The target was SdhE, an FAD assembly factor from Alphaproteobacteria. Its site combined a helical surface of charged and hydrophobic side chains with the nearby C-terminal tail.

Target sequence: MDGLELRRKRAVYRALHRGTKELDLILGRYAEARVPLMEEAQLASFETVLAAQDPDVDLWIRKGDAPGELSAIVAEIRDFYRL

Starting 78-residue minibinder: GQDDEEEEKMKKIFKIIIRILRRRTGAIGLSDEEAEELIRQVRQLLKNSKNEDQRTFLKIMLRILKQLFKEMREKKKQ

This is the structural model for those sequences.
């Protein structure tokens, strides 16, 4: 298994087991659908979202006001849910 | 108040969604009628909600429910 595929599988696992039931659901469903298709740059952005604190991620998804370097990946998460 | 009652309904439906998703077989035990009723309840909550944070979460719940039930119907058709 190559290193990118290992990172993809870890990212899906992290999204599903993050902490709160709400974010596990939101990030987990997105990750299962989209992370297997991600190239390295997009995956790195998603990994940065996974490293952030739950209150920040929740606000970014609800309001769409993520920091500039994360704005694209958060927009994709919001688009997945048609927000 | 009335907002509290709607929030409790939302939380109840959310718990049902989580239970479905975390079971080994997903939503196998849910009939088409039960699935359509859950979607109707979320749509009614969304129609009545004025709180933008609640509306955002209800939209997410609705999208997840629709996807789950599409998957259920496709499995039944084989």
């Amino acid at each position: 298994m190559d290193g990118l595929e290992l990172r993809r599988k870890r990212a899906v696992y992290r999204a599903l087991h993050r902490g709160t039931k709400e974010l596990d659901l939101i990030l987990g469903r997105y990750a299962e659908a989209r992370v297997p298709l991600m190239e390295e740059a997009q995956l790195a952005s998603f990994e940065t979202v996974l490293a952030a604190q739950d209150p920040d991620v929740d606000l970014w998804i609800r309001k769409g006001d993520a920091p500039g370097e994360l704005s694209a990946i958060v927009a994709e998460i919001r688009d997945f849910y048609r927000l | 108040g009335q907002d509290d009652e709607e929030e409790e309904k939302m939380k109840k439906i959310f718990k049902i969604i989580i239970r479905i998703l975390r079971r080994r077989t997903g939503a196998i035990g849910l009939s088409d009628e039960e699935a359509e009723e859950l979607i109707r309840q979320v749509r009614q909550l969304l129609k009545n909600s004025k709180n933008e944070d609640q509306r955002t979460f209800l939209k997410i719940m609705l999208r997840i429910l629709k996807q789950l039930f599409k998957e259920m119907r496709e499995k039944k058709k084989q």

Binder helices 1 and 3 initially met around target L25, and helix 3 also lay against target R62, Y81 and L83. All structures and binding changes here came from a model's predictions, and none was measured.

## Step 1: F14V and I64P

Together, F14V and I64P were expected to weaken the complex relative to the starting design. Binder F14 had covered target K21, E22 and L25, and binder I64 had met target L25 and Y81. Both new residues only grazed the target, and proline may also have strained helix 3.

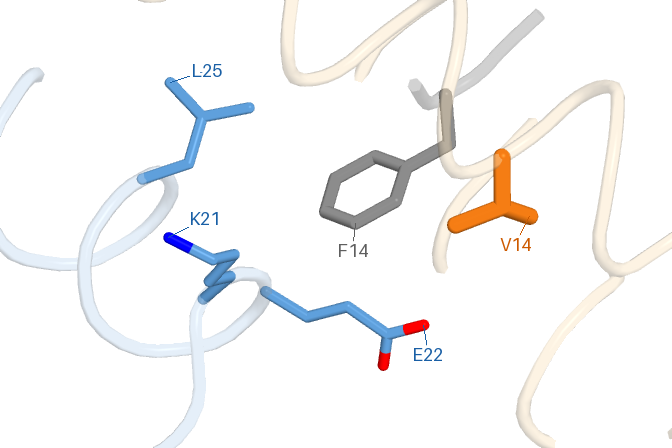
F14V, with the old side chain gray, the new one orange, and target K21, E22 and L25 blue. Here and below, any dashes link polar atoms that lie close in one sampled model; some don't hold up in repeat predictions, and the text doesn't count them.

## Step 2: D3Y and R63I

The binder with D3Y and R63I was predicted to be comparable to the start and was not kept. Position 3 made no lasting contact. Isoleucine at 63 still met target Y81 and removed a positive charge beside target R82, but binder K66 now approached that arginine, perhaps cancelling the benefit.

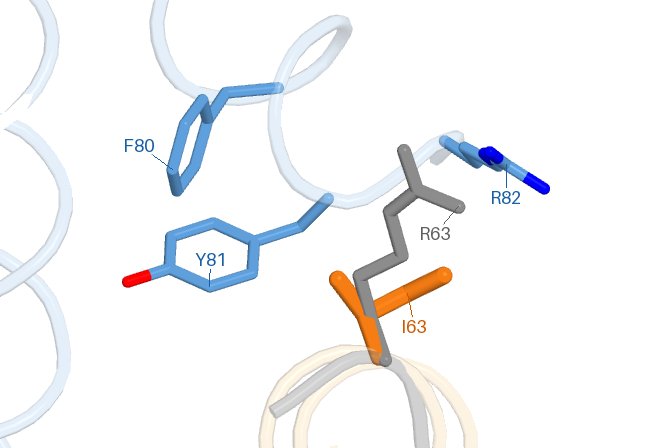
R63I beside target F80, Y81 and R82.

## Step 3: F14W, D53Q and I60W

The model suggested that F14W, D53Q and I60W left affinity far lower, with no reliable placement of the binder. Binder I60 had nestled among target I26, Y81 and L83, where tryptophan may be too large. Enlarging F14, or removing the charge that paired with target K63, could also have mattered.

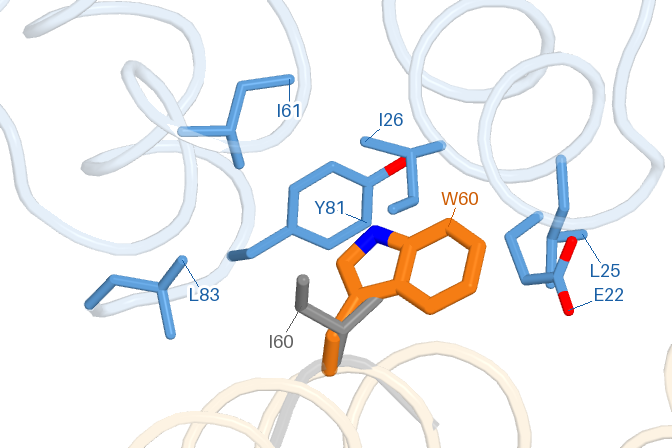
I60W laid onto the earlier pose, near target I26, Y81 and L83.

## Step 4: L21F, K59L and Q67K

L21F, K59L and Q67K were expected to weaken the complex. The docking became uncertain, so new contacts could not be read. Phenylalanine may have crowded target L25 and R29, and lysine at 67 may have repelled that same arginine.

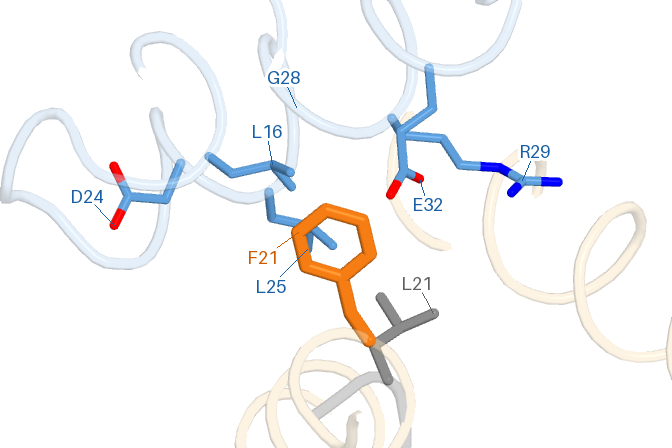
L21F near target L16, L25 and R29.

## Step 5: T56V and I60L

With T56V and I60L, the binder was predicted to be far weaker, and its position was unresolved. Both original residues had touched target L83. These replacements look mild, but losing a hydroxyl or moving a side-chain branch could spoil a close fit.

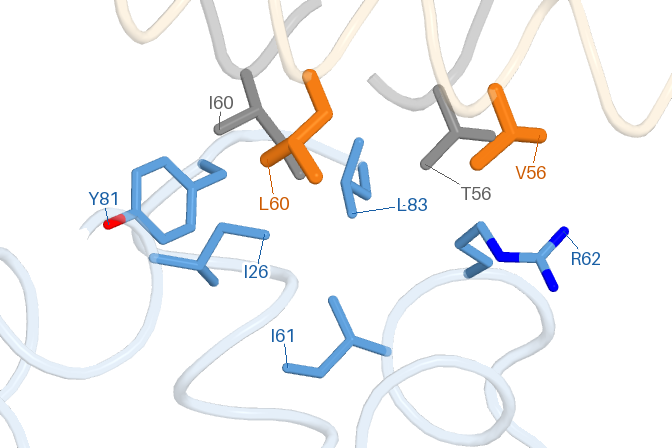
I60L and T56V near target I26, R62, Y81 and L83.

## Step 6: F57E, K59L and E71Q

Modelled affinity fell sharply with F57E, K59L and E71Q, and no dependable arrangement emerged. Charge offered a plausible reason: F57E put an acid where the binder had rested on target E22, while E71Q neutralized the partner of target R29.

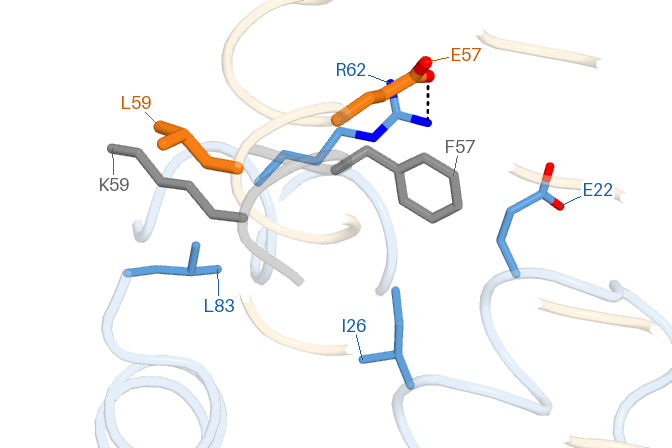
F57E and K59L near target E22, R62 and L83.

## Step 7: F14Q, I18T and I60L

F14Q, I18T and I60L were expected to weaken the complex greatly, again without a trustworthy structure. Two hydrophobic neighbours of target L25 became polar, which probably suited that leucine poorly. I60L had now shared in two large losses, though never alone.

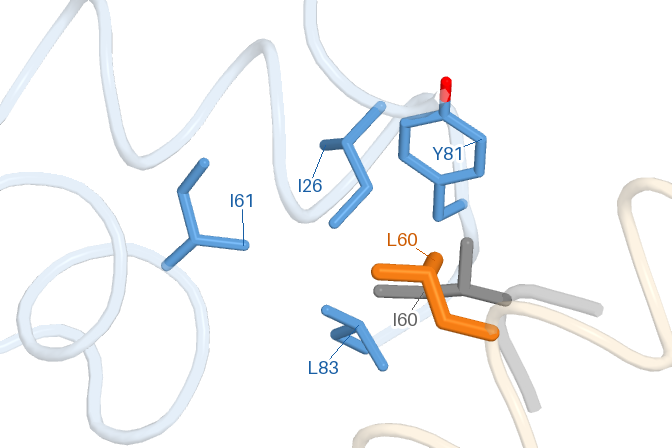
I60L among target I26, I61, Y81 and L83.

## Step 8: I17V, R63W and L68W

The binder with I17V, R63W and L68W was computed to be far weaker and could not be placed with confidence. Shortening I17 may have uncovered target L25, while the tryptophans may have lacked room near target Y81 and R29.

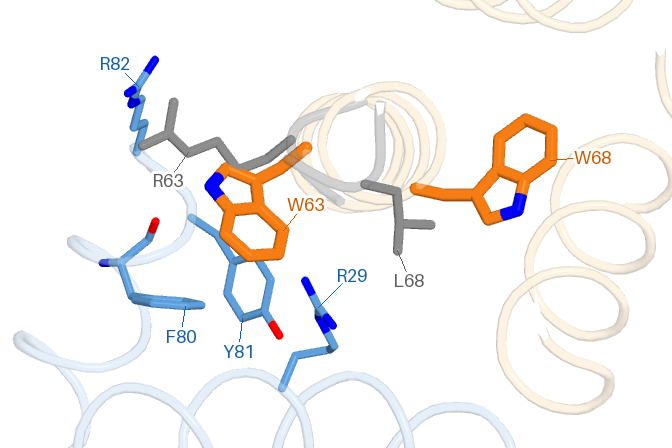
R63W and L68W near target R29, F80, Y81 and R82.

## Step 9: L21V and K70E

The model suggested that L21V and K70E raised affinity, making this the best design so far. Valine kept leucine's contacts with target L25 and R29, and position 70 had no steady partner before or after. The contacts did not explain the gain, although a better fit or reduced positive charge was possible.

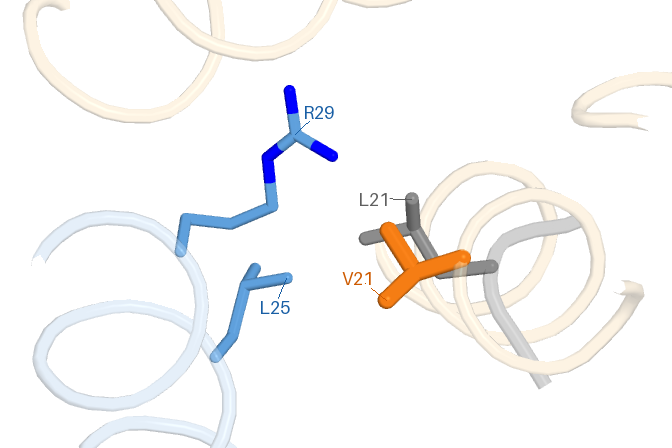
L21V against target L25 and R29.

## Step 10: E52T and E71P

Added to that design, E52T and E71P were expected to weaken the complex. Threonine only brushed target K63. Proline removed the salt bridge to target R29 and may have distorted helix 3, since binder Q67 also lost contact with target F80.

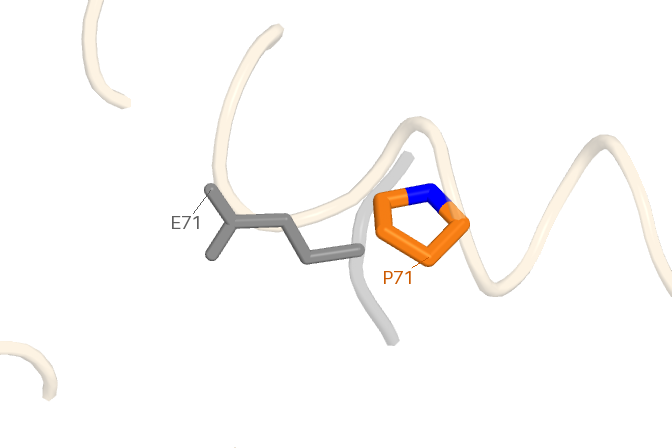
E71P, with the old binder laid onto the new pose.

## Step 11: K15D, I18V and F57M

The binder with K15D, I18V and F57M was predicted to be stronger and became the best design so far. Binder D15 formed a salt bridge with target K21, where lysine had made no stable contact. Valine largely withdrew from target L25, and methionine kept the contact with target E22. The new charge pair was an attractive explanation, but was not tested separately.

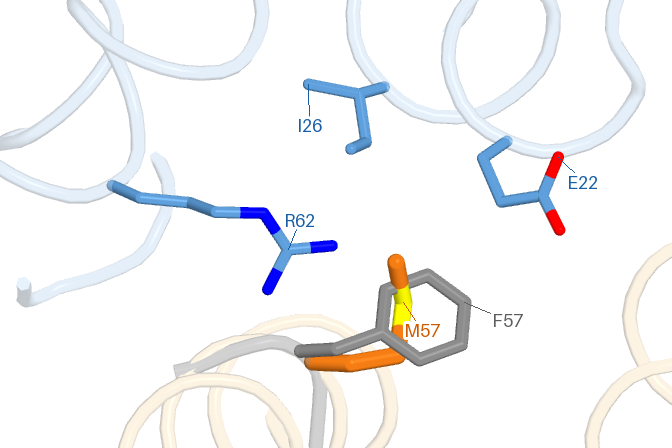
F57M near target E22, I26 and R62.

## Step 12: F14L, V21L and I64V

F14L, V21L and I64V left modelled affinity about where it was and were not retained. Binder L14 kept phenylalanine's partners, L21 reached target L16, and V64 exchanged target Y81 for R29. Added contacts from binder V18 may have balanced those that helix 3 lost with target R62 and L83.

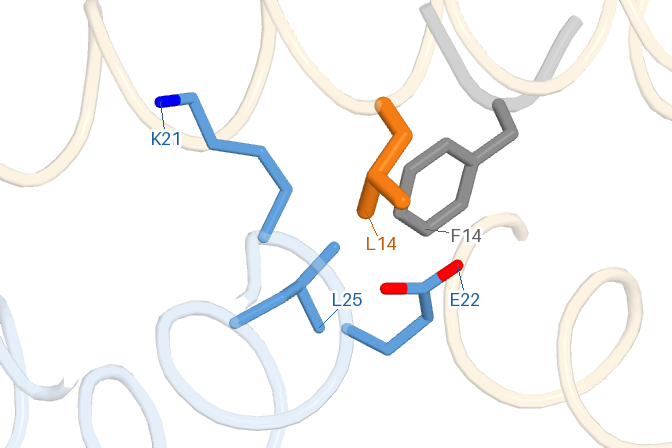
F14L against target K21, E22 and L25.

## Step 13: K11R, R43A and I64V

K11R, R43A and I64V were expected to leave the complex essentially unchanged, so the step 11 design stood. Positions 11 and 43 stayed outside the interface. Valine at 64 kept target Y81 but released target L25, apparently at little cost.

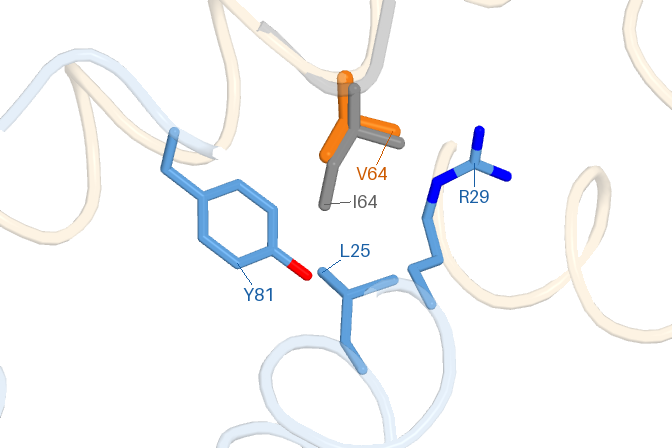
I64V near target L25, R29 and Y81.

## Step 14: V21L and I64V

With just V21L and I64V, the binder was predicted to be far weaker. Leucine still met target L25 and R29, but V64 left target L25 and Y81 for R29. Step 12 differed only by including F14L, so that replacement compensated here, perhaps by letting helix 1 settle around the larger residue at 21.

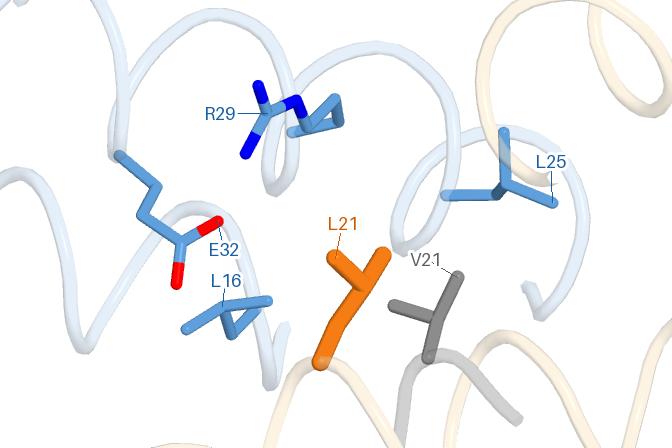
V21L near target L16, L25, R29 and E32.

## Step 15: V21L and K59Q

The model suggested lower affinity with V21L and K59Q. Position 21 still touched target L25 and R29, and position 59 still touched target L83, so the contacts gave no explanation. The replacement shared with step 14 cast suspicion on leucine at 21.

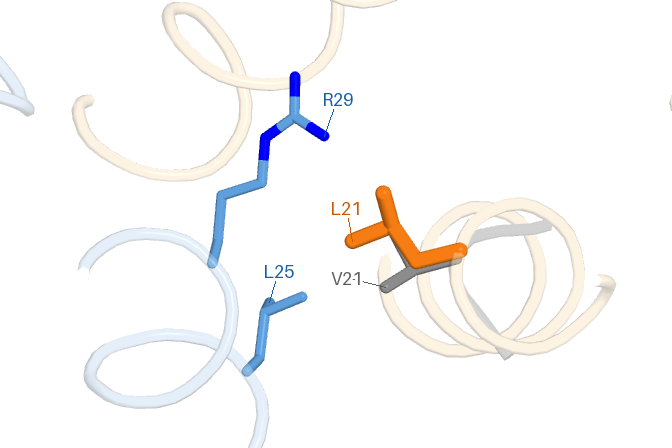
V21L beside target L25 and R29.

## Step 16: I17W, R63L and Q67M

I17W, R63L and Q67M were expected to weaken the complex greatly, and the binder docked differently. Tryptophan lost isoleucine's contact with target L25, while leucine stayed on target Y81. Methionine could not preserve glutamine's hydrogen bond to target R29 and also left target F80. Either bulk at 17 or that lost bond could have prompted the shift.

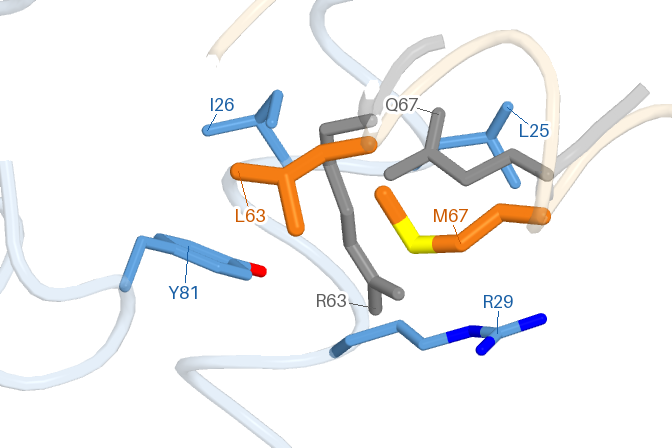
Q67M and R63L near target L25, R29 and Y81, with the old binder laid onto the new pose.

## Step 17: K59Q, R63V and I64V

The binder with K59Q, R63V and I64V was predicted to be stronger and became the best design so far. Glutamine kept target L83 and added a hydrogen bond to the backbone of target Y81. Binder V63 rested on that tyrosine without placing a positive charge beside target R82, while V64 made only glancing contacts. The new bond and reduced repulsion may have acted together.

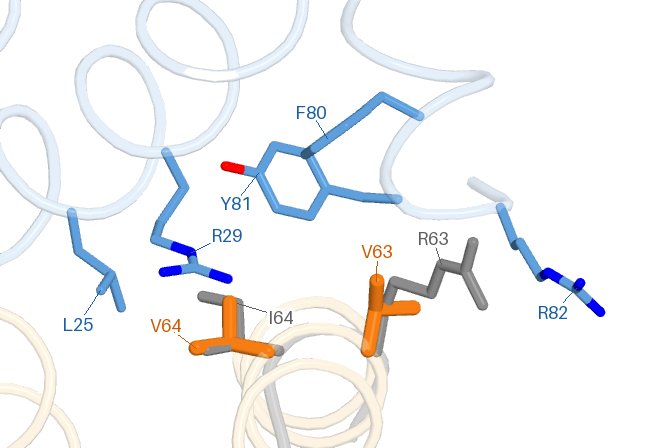
R63V and I64V near target L25, R29, Y81 and R82.

## Step 18: F14L and V21L

F14L and V21L left computed affinity about level and were not kept. Binder L14 retained its predecessor's contacts, L21 reached target L16, and V18 met target K21 and D24, but binder Q59 lost target Y81 and L83. As in step 12, gains on helix 1 seemed to offset losses on helix 3.

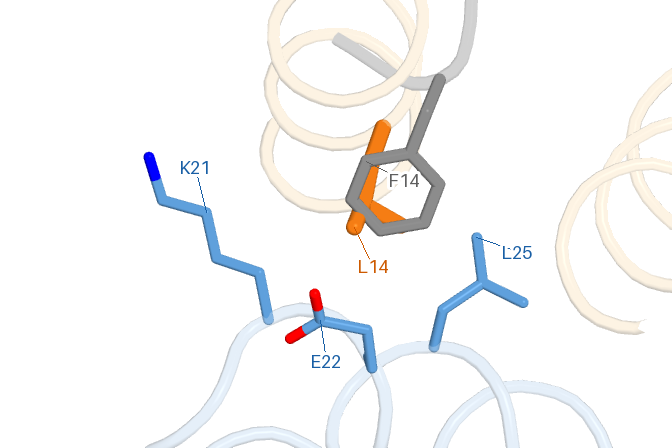
F14L beside target K21, E22 and L25.

## The final design

The best overall was the step 17 design, carrying K15D, I18V, L21V, F57M, K59Q, R63V, I64V and K70E. Its interface was confidently modelled, and its predicted binding was far better than at the start.

Final sequence: GQDDEEEEKMKKIFDIIVRIVRRRTGAIGLSDEEAEELIRQVRQLLKNSKNEDQRTMLQIMLVVLKQLFEEMREKKKQ

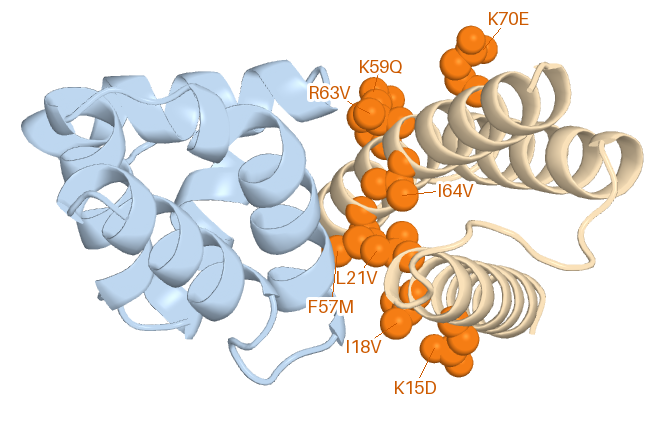
The final complex, with the target pale blue, the binder pale orange, and side chains that differ from the start as orange spheres.

## What this target wants

The predictions favored hydrophobic cover for target L25 from binder F14, I17 and V21, with leucine at 21 tolerated in later designs only alongside leucine at 14. On helix 3, they favored isoleucine at 60 among target I26, Y81 and L83, supported by binder T56, a compact hydrophobic residue at 63, and methionine at 57 against target E22.

Around that core, the preferred design offered complementary polar groups: acids at binder 15, 53 and 71 for target K21, R62 and R29, respectively, and glutamines at 59 and 67 to hydrogen-bond with the target's Y81 backbone and R29.

The predictions disfavored variants with prolines in helix 3, tryptophans at the interface, polar replacements at binder 14 and 18, an acid facing target E22, or leucine at binder 60. Because replacements always came in groups, these remain inferences from combinations.